Sequence changes in a minibinder against a YlxR family protein

The target was a bacterial protein of the YlxR family, and the binder was a helical miniprotein of 78 residues.

Target sequence: MLENYKKIERLCIVCRKKKSKGDLIRITRTPDGLVKIDLFKKLPGRGAYICSTIDCISKLKREDSLAYALKTKINREQFAEIKRELESLLERGDVKGESL

Starting binder sequence: SYEEKMRMVKRLIYEIIMEQMEKGKPNPVKVVMLKMMLRGLSEADVRRLLRRVKRMEKRNPAAAVAVKVVRKVLKEKQ

Modelled complex:
């Protein structure tokens, strides 16, 4: 298999493995302090990266993983919302059950 | 630009097919990204992409995953 471009790698904040940036979800703290899922990786600010798998998303921790990586406090409600959004991405992207 | 969007759509289609081949399942985030970008294309261009991925499917059954996604978005535009 030939690759026509360089891949940029990042560490997943949960499993600590290097993955291509295209295989990771970016969670970004923007300059105005908002913490958002950055699907197209275009928002300015500090980023944290996580695998797009239930294994890593289910193990994501508020303080030791996400807040630490983003260098900001994340309250329990914000964290729950981020986690729901990550799970929603996996669900919306699942092509299982669609008939041809 | 529209041209950049089309290029990224084609790249996402390729990557989704390759991941289906290599891993048996595409990255679900890339599927969401593809759906979002297809919604920003004209119906005519989505029809052309559907024909393209159907041709790919004839040679590569893994392309069926891309056919599903493109067809679903096309139906939404109709």
């Amino acid at each position: 298999m030939l690759e026509n471009y360089k891949k940029i790698e990042r560490l997943c904040i949960v499993c600590r493995k290097k993955k291509s940036k295209g295989d990771l979800i970016r969670i970004t703290r923007t300059p105005d302090g908002l913490v958002k899922i950055d699907l197209f990786k275009k928002l300015p600010g500090r980023g944290a990266y996580i695998c797009s798998t239930i294994d890593c998303i289910s193990k994501l921790k508020r303080e030791d993983s996400l807040a630490y990586a983003l260098k900001t406090k994340i309250n329990r409600e914000q964290f729950a919302e981020i986690k729901r959004e990550l799970e929603s991405l996996l669900e919306r992207g699942d092509v299982k059950g669609e008939s041809l | 630009s529209y041209e950049e969007k089309m290029r990224m759509v084609k790249r996402l289609i390729y990557e989704i097919i390759m991941e289906q081949m290599e891993k048996g399942k595409p990255n679900p985030v890339k599927v969401v990204m593809l759906k979002m970008m297809l919604r920003g294309l004209s119906e005519a261009d989505v029809r052309r992409l559907l024909r393209r991925v159907k041709r790919m499917e004839k040679r590569n059954p893994a392309a069926a995953v891309a056919v599903k996604v493109v067809r679903k978005v096309l139906k939404e535009k109709q």

The target site combined a polar patch around Asp23 and Ser52, a hydrophobic patch at Ile25, Leu39 and Phe40, and the stretch from Leu89 to Val95. The binder met it mainly with its second helix. All structures and binding outcomes here were computed, not measured. Each variant was compared with the parent sequence, meaning the best design up to that point. Changes always refer to the binder.

E19G removed a first-helix glutamate that lay near target Asp23. Predicted affinity stood above that of the parent sequence. Gly19 made no steady contact, but binder Pro26 now packed on target Val95, and binder Val29 on target Ser52. Relief of repulsion between two negative charges was the likely reason. E19G was carried forward.

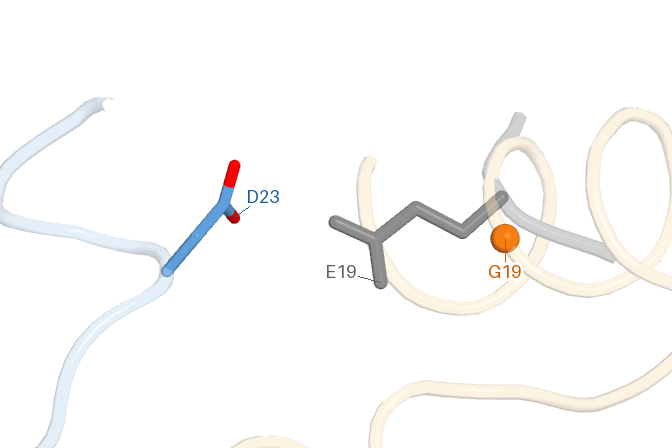
E19G beside target Asp23, with the old side chain in gray, the new residue in orange and the target in blue. Each close-up shows one of several predicted models, with close polar atoms joined by dashes; a bond that most other predictions lack is treated as absent in the text.

V9T changed a first-helix valine with no steady target contact. Predicted binding resembled that of the parent sequence. Thr9 also stayed off the target, and the loss of binder Val29's contact with target Ser52 had no evident cost. The change was not kept.

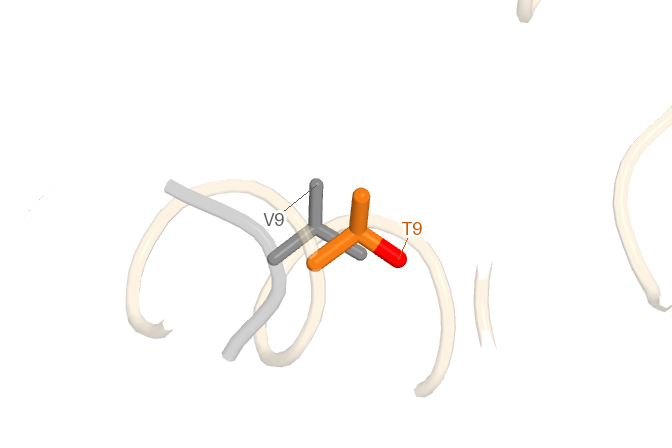
V9T, with no target residue near enough to draw.

E4A removed a charge from the first helix, outside the interface. It made modelled binding no different and was dropped. Ala4 likewise had no partner on the target.

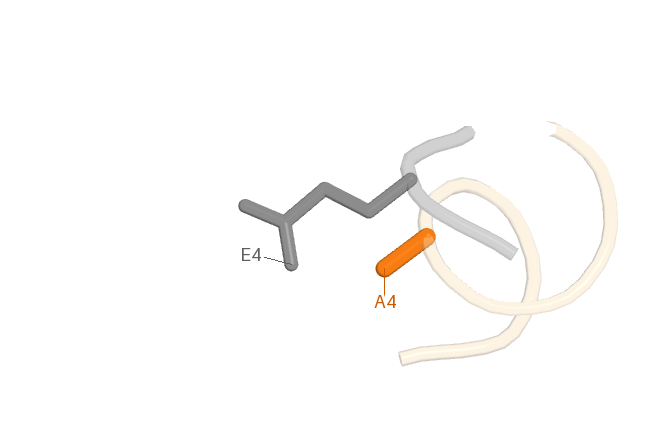
E4A, with no target residue in range.

E57R reversed the charge of a third-helix residue that lay clear of the target. The binder bearing it was predicted to perform like the parent sequence, which was retained. Arg57 found no partner, and small contact shifts elsewhere had no apparent net effect.

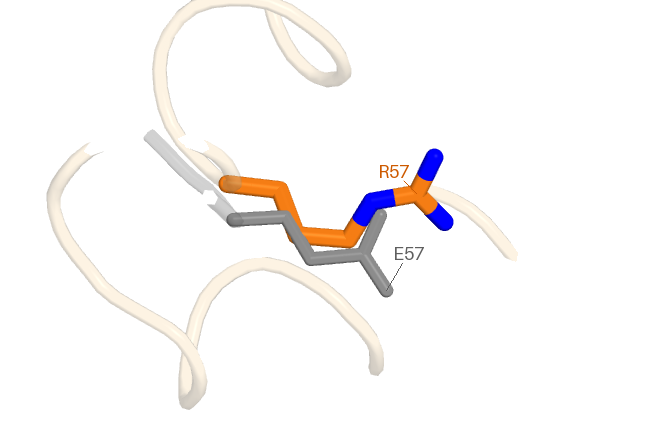
E57R, with no target residue close by.

P28L/V31L/K35M altered the second helix. Pro28 had rested on target Leu90 and Gly93, Val31 on Gly93 and Val95, and Lys35 had hydrogen-bonded to the Arg92 backbone. With these changes, predicted binding weakened sharply, and they were discarded. Leu28 added a contact with target Asp94, but Leu31 lost Val95 and Met35 only grazed the target. Binder Pro26 and Val65 also left Val95. The leucines may have been too bulky for the close approach to Gly93, though no single change could be blamed.

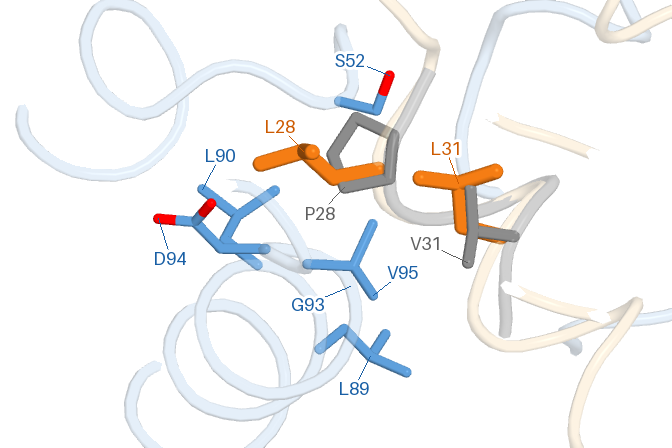
P28L and V31L among target Ser52, Leu89, Leu90, Gly93, Asp94 and Val95.

V29K/K30A/K72S replaced Val29, which sat on target Ile25 and Ser52, Lys30, which formed a salt bridge with target Asp23, and fourth-helix Lys72, which by then had no steady contact. Predicted affinity stood far below that of the parent sequence, and the variant was dropped. It could not be placed reliably on the target. Forcing a charge against Ile25 while removing the salt bridge was a plausible cause.

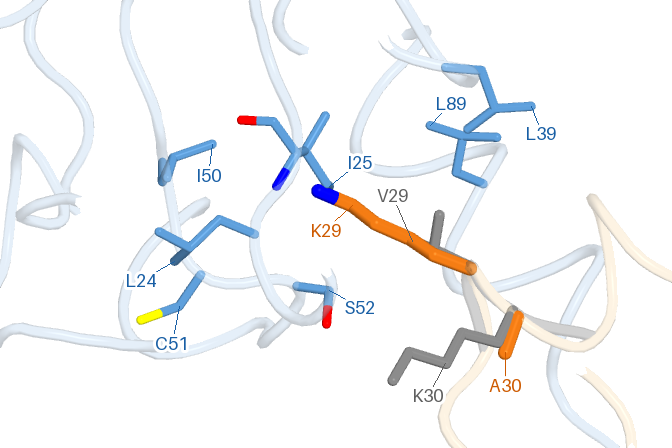
V29K and K30A laid onto the parent's pose, near target Leu24, Ile25, Leu39 and Ser52.

R11E reversed a first-helix charge that had no steady target partner. Computed binding resembled that of the parent sequence, so the change was not kept. Glu11 made no contact either. Binder Lys30 traded its salt bridge for a hydrogen bond to the target Gly22 backbone, suggesting that the bridge itself was replaceable.

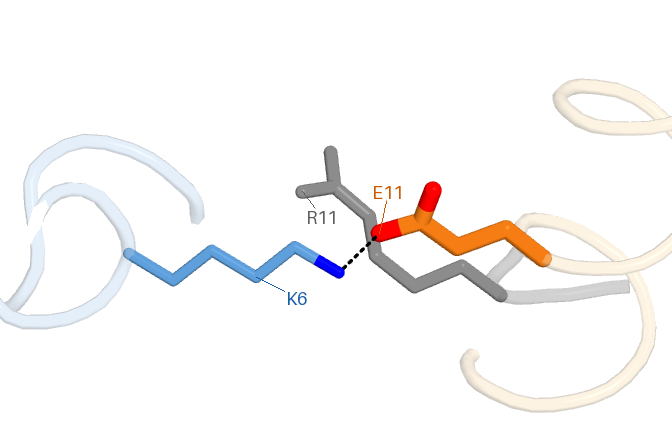
R11E with target Lys6.

K5D/M18R/N27W changed two first-helix residues outside the interface and the loop residue Asn27, which hydrogen-bonded to target Ser52. The combination made predicted binding stronger and became the parent sequence. Trp27 packed on target Lys19 and Asp23 and hydrogen-bonded to Asp23. Binder Pro28 settled against Ser52, and the Val29 backbone took up hydrogen bonding to it. Tryptophan's broad ring and NH donor seemed suited to this polar patch. Asp5 and Arg18 stayed off the target, although their contributions were not separated.

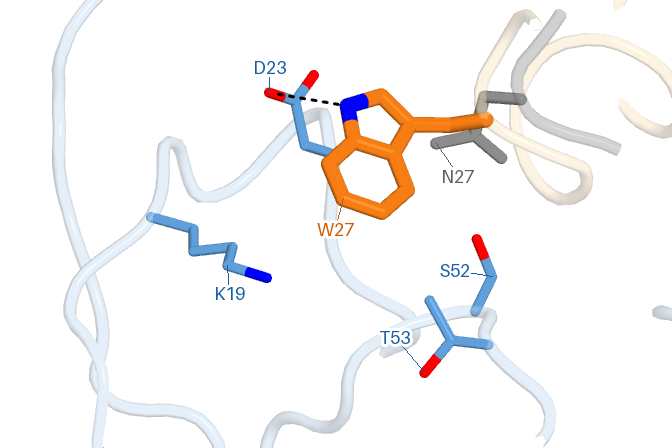
N27W with target Lys19, Asp23, Ser52 and Thr53.

W27Y/V31F/M33Y placed new aromatics at three interface positions. Trp27 had lain on target Lys19 and Asp23, Val31 on Gly93 and Val95, and Met33 on Leu39 and Phe40. This binder was predicted to underperform the parent sequence by a wide margin and was discarded. No dependable bound arrangement emerged. The rigid rings at 31 and 33 may have crowded the helix off the surface, while Tyr27 may have been a poor substitute for tryptophan.

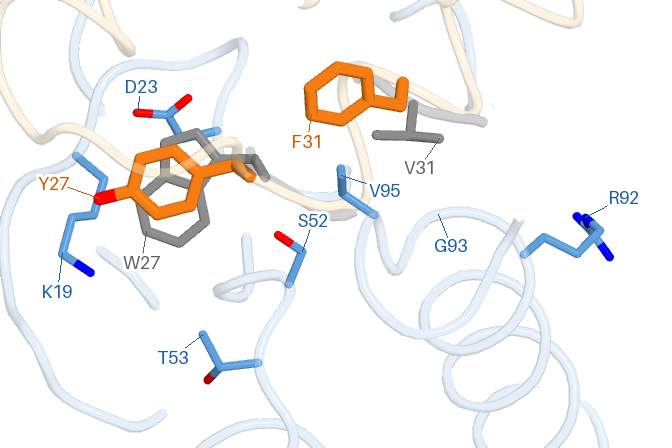
W27Y and V31F near target Lys19, Asp23, Ser52, Gly93 and Val95.

W27Q/K68L/V69M replaced the tryptophan on target Lys19 and Asp23, along with two fourth-helix residues that touched target Val95. With them, modelled binding weakened, and the parent sequence stayed. Gln27 still touched Asp23 but lost the hydrogen bond and the Lys19 contact. The bond from the binder Val29 backbone to target Ser52 also disappeared, and Leu68 and Met69 only brushed Val95. Looser contact in either region could have accounted for the decline.

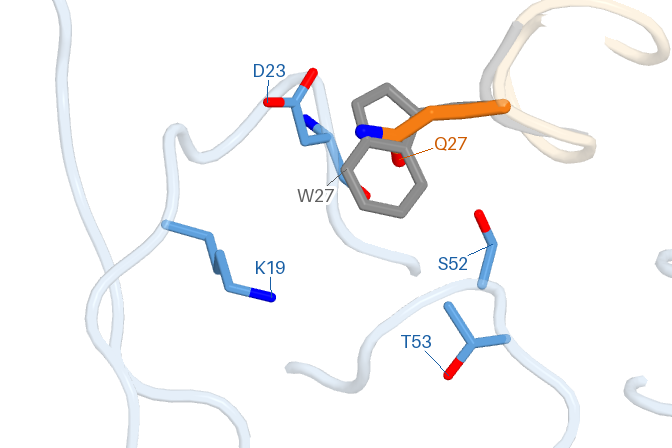
W27Q with target Lys19, Asp23, Ser52 and Thr53.

M33Q/M36E/R71H exchanged two second-helix methionines lying on target Leu39 and Phe40, plus a fourth-helix arginine with no steady contact. Predicted affinity stood above that of the parent sequence, and all three changes were carried forward. Gln33 and Glu36 kept the packing, Gln33 added a hydrogen bond to the Leu39 backbone, and binder Val32 also reached Leu39. His71 stayed off the target. The methylene groups of these polar side chains probably covered the hydrophobic patch while the glutamine amide satisfied an exposed backbone group.

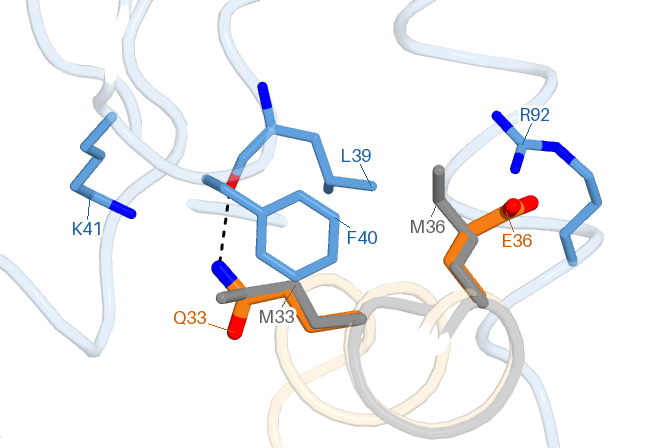
M33Q and M36E with target Leu39, Phe40, Lys41 and Arg92.

M8T shortened a first-helix side chain that had no steady target contact. Predicted binding resembled that of the parent sequence, and the change was dropped. Thr8 also remained outside the interface.

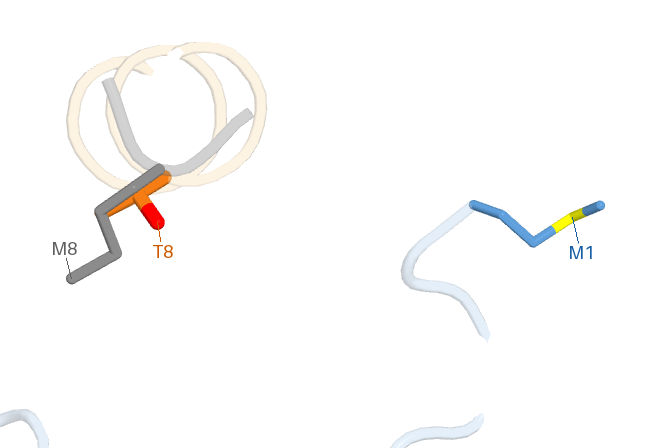
M8T with target Met1.

R7L replaced a first-helix arginine that touched target Leu2. It made computed binding no different and was not kept. Leu7 lost that contact, which therefore seemed to contribute little.

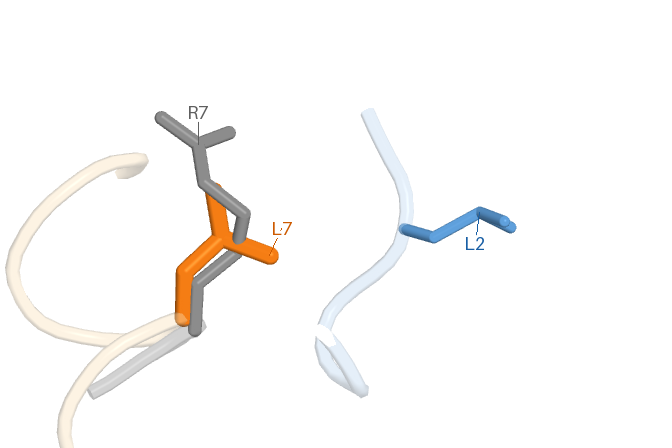
R7L with target Leu2.

W27N/Q33M/E36M restored three starting residues. Trp27 had been hydrogen-bonded to target Asp23 and packed on Asp23 and Thr53, while Gln33 and Glu36 covered Leu39 and Phe40, with Gln33 bonded to the Leu39 backbone. The binder bearing these reversions was predicted to underperform the parent sequence, which was retained. The methionines packed as before, but the bond to Leu39 was gone. Asn27 returned to target Ser52, and binder Pro28 lost its packing there and Val29 its backbone bond. Because Asp5, Arg18 and His71 were still present, this supported a role for the three interface positions as a group.

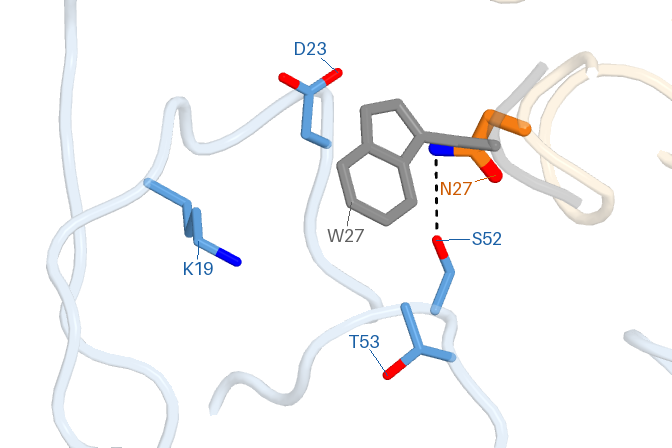
W27N with target Lys19, Asp23, Ser52 and Thr53.

E4V/K35L/E36Y changed the noncontacting Glu4, the Lys35 bonded to the target Arg92 backbone, and the Glu36 on target Leu39 and Phe40. With these changes, predicted binding held steady, and they were not adopted. Leu35 only skimmed target Arg92 and Leu100, Tyr36 kept Phe40 alone, and binder Met8 gained a Phe40 contact. Neither Lys35 nor Glu36 appeared essential, though gains may have offset losses.

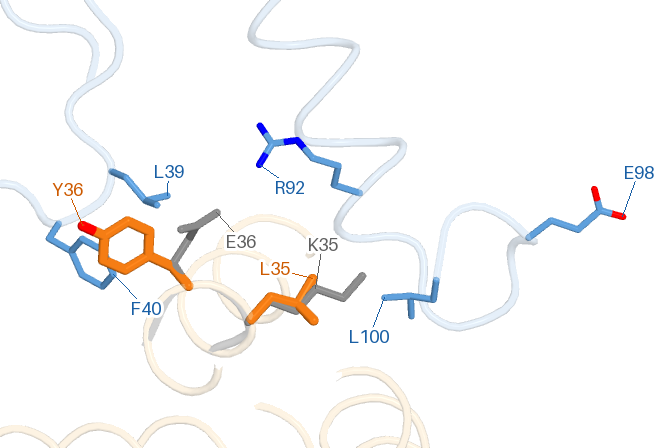
E36Y and K35L with target Leu39, Phe40, Arg92, Glu98 and Leu100.

P28A/V32T/V69E replaced Pro28, seated on target Ser52, Leu90 and Gly93, Val32, seated on Leu39, Leu89 and Arg92, and Val69, which only grazed Val95. Predicted affinity stood far below that of the parent sequence, and the variant was discarded. The binder shifted on the target. Ala28 lay on Gly93 and Asp94, Thr32 hydrogen-bonded to the Leu89 and Gly93 backbones, and Glu69 packed on Val95. Binder Trp27 left target Asp23, and Val29 lost its bond to Ser52. New polar contacts apparently could not make up for the lost nonpolar fit at 28 and 32.

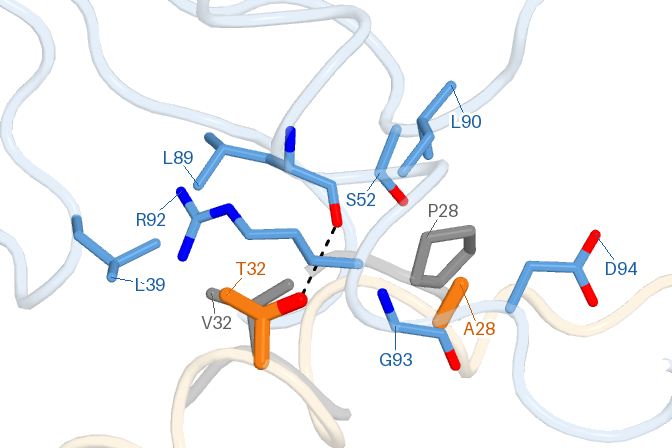
P28A and V32T with target Leu39, Ser52, Leu89, Leu90 and Gly93.

M8E put a charge at a first-helix position with no steady target contact. Modelled binding resembled that of the parent sequence, and the change was not kept. Glu8 found no partner, and binder Glu36 slipped off target Leu39 without evident cost.

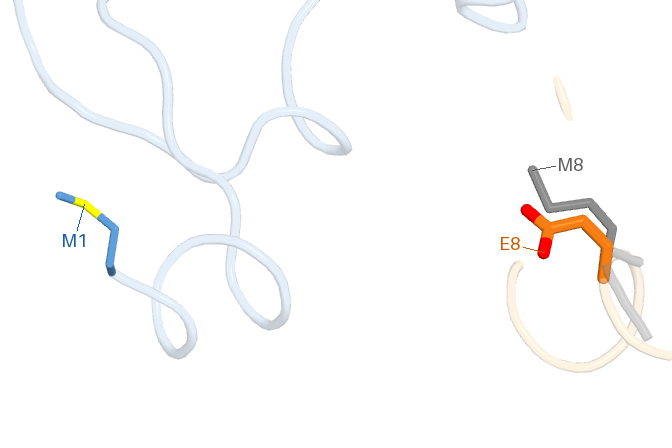
M8E with target Met1.

The best design overall was K5D/M18R/E19G/N27W/M33Q/M36E/R71H. Its predicted binding was far better than that of the starting design, and its interface was modelled with confidence.

Final binder sequence: SYEEDMRMVKRLIYEIIRGQMEKGKPWPVKVVQLKEMLRGLSEADVRRLLRRVKRMEKRNPAAAVAVKVVHKVLKEKQ

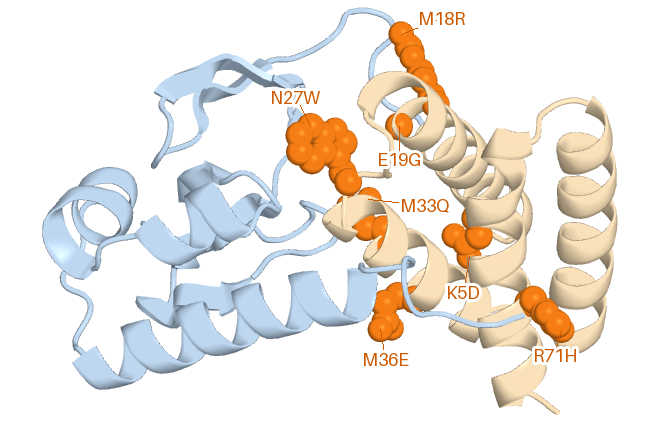
The final complex, with the target in pale blue, the binder in pale orange and side chains differing from the start as orange spheres.

For this target, the predictions favored an interface carried by binder positions 27 to 33, with compact nonpolar residues at its center: Pro28 against target Leu90 and Gly93, Val29 against Ile25, Val31 against Gly93 and Val95, and Val32 against Leu39 and Leu89. Every variant that altered any of these fared much worse, though always with other changes present. Around that center, they favored tryptophan at 27 to pack on and hydrogen-bond to target Asp23, a hydrogen-bond donor such as lysine at 30, and glutamine at 33 to cover Leu39 and Phe40 while bonding to the backbone. Positions 35 and 36 were more permissive, and single changes at 4, 7, 8, 9, 11 and 57 made little predicted difference. The models argued against an acidic residue at 19 near target Asp23, and against adding bulk, charge or polarity to the nonpolar center.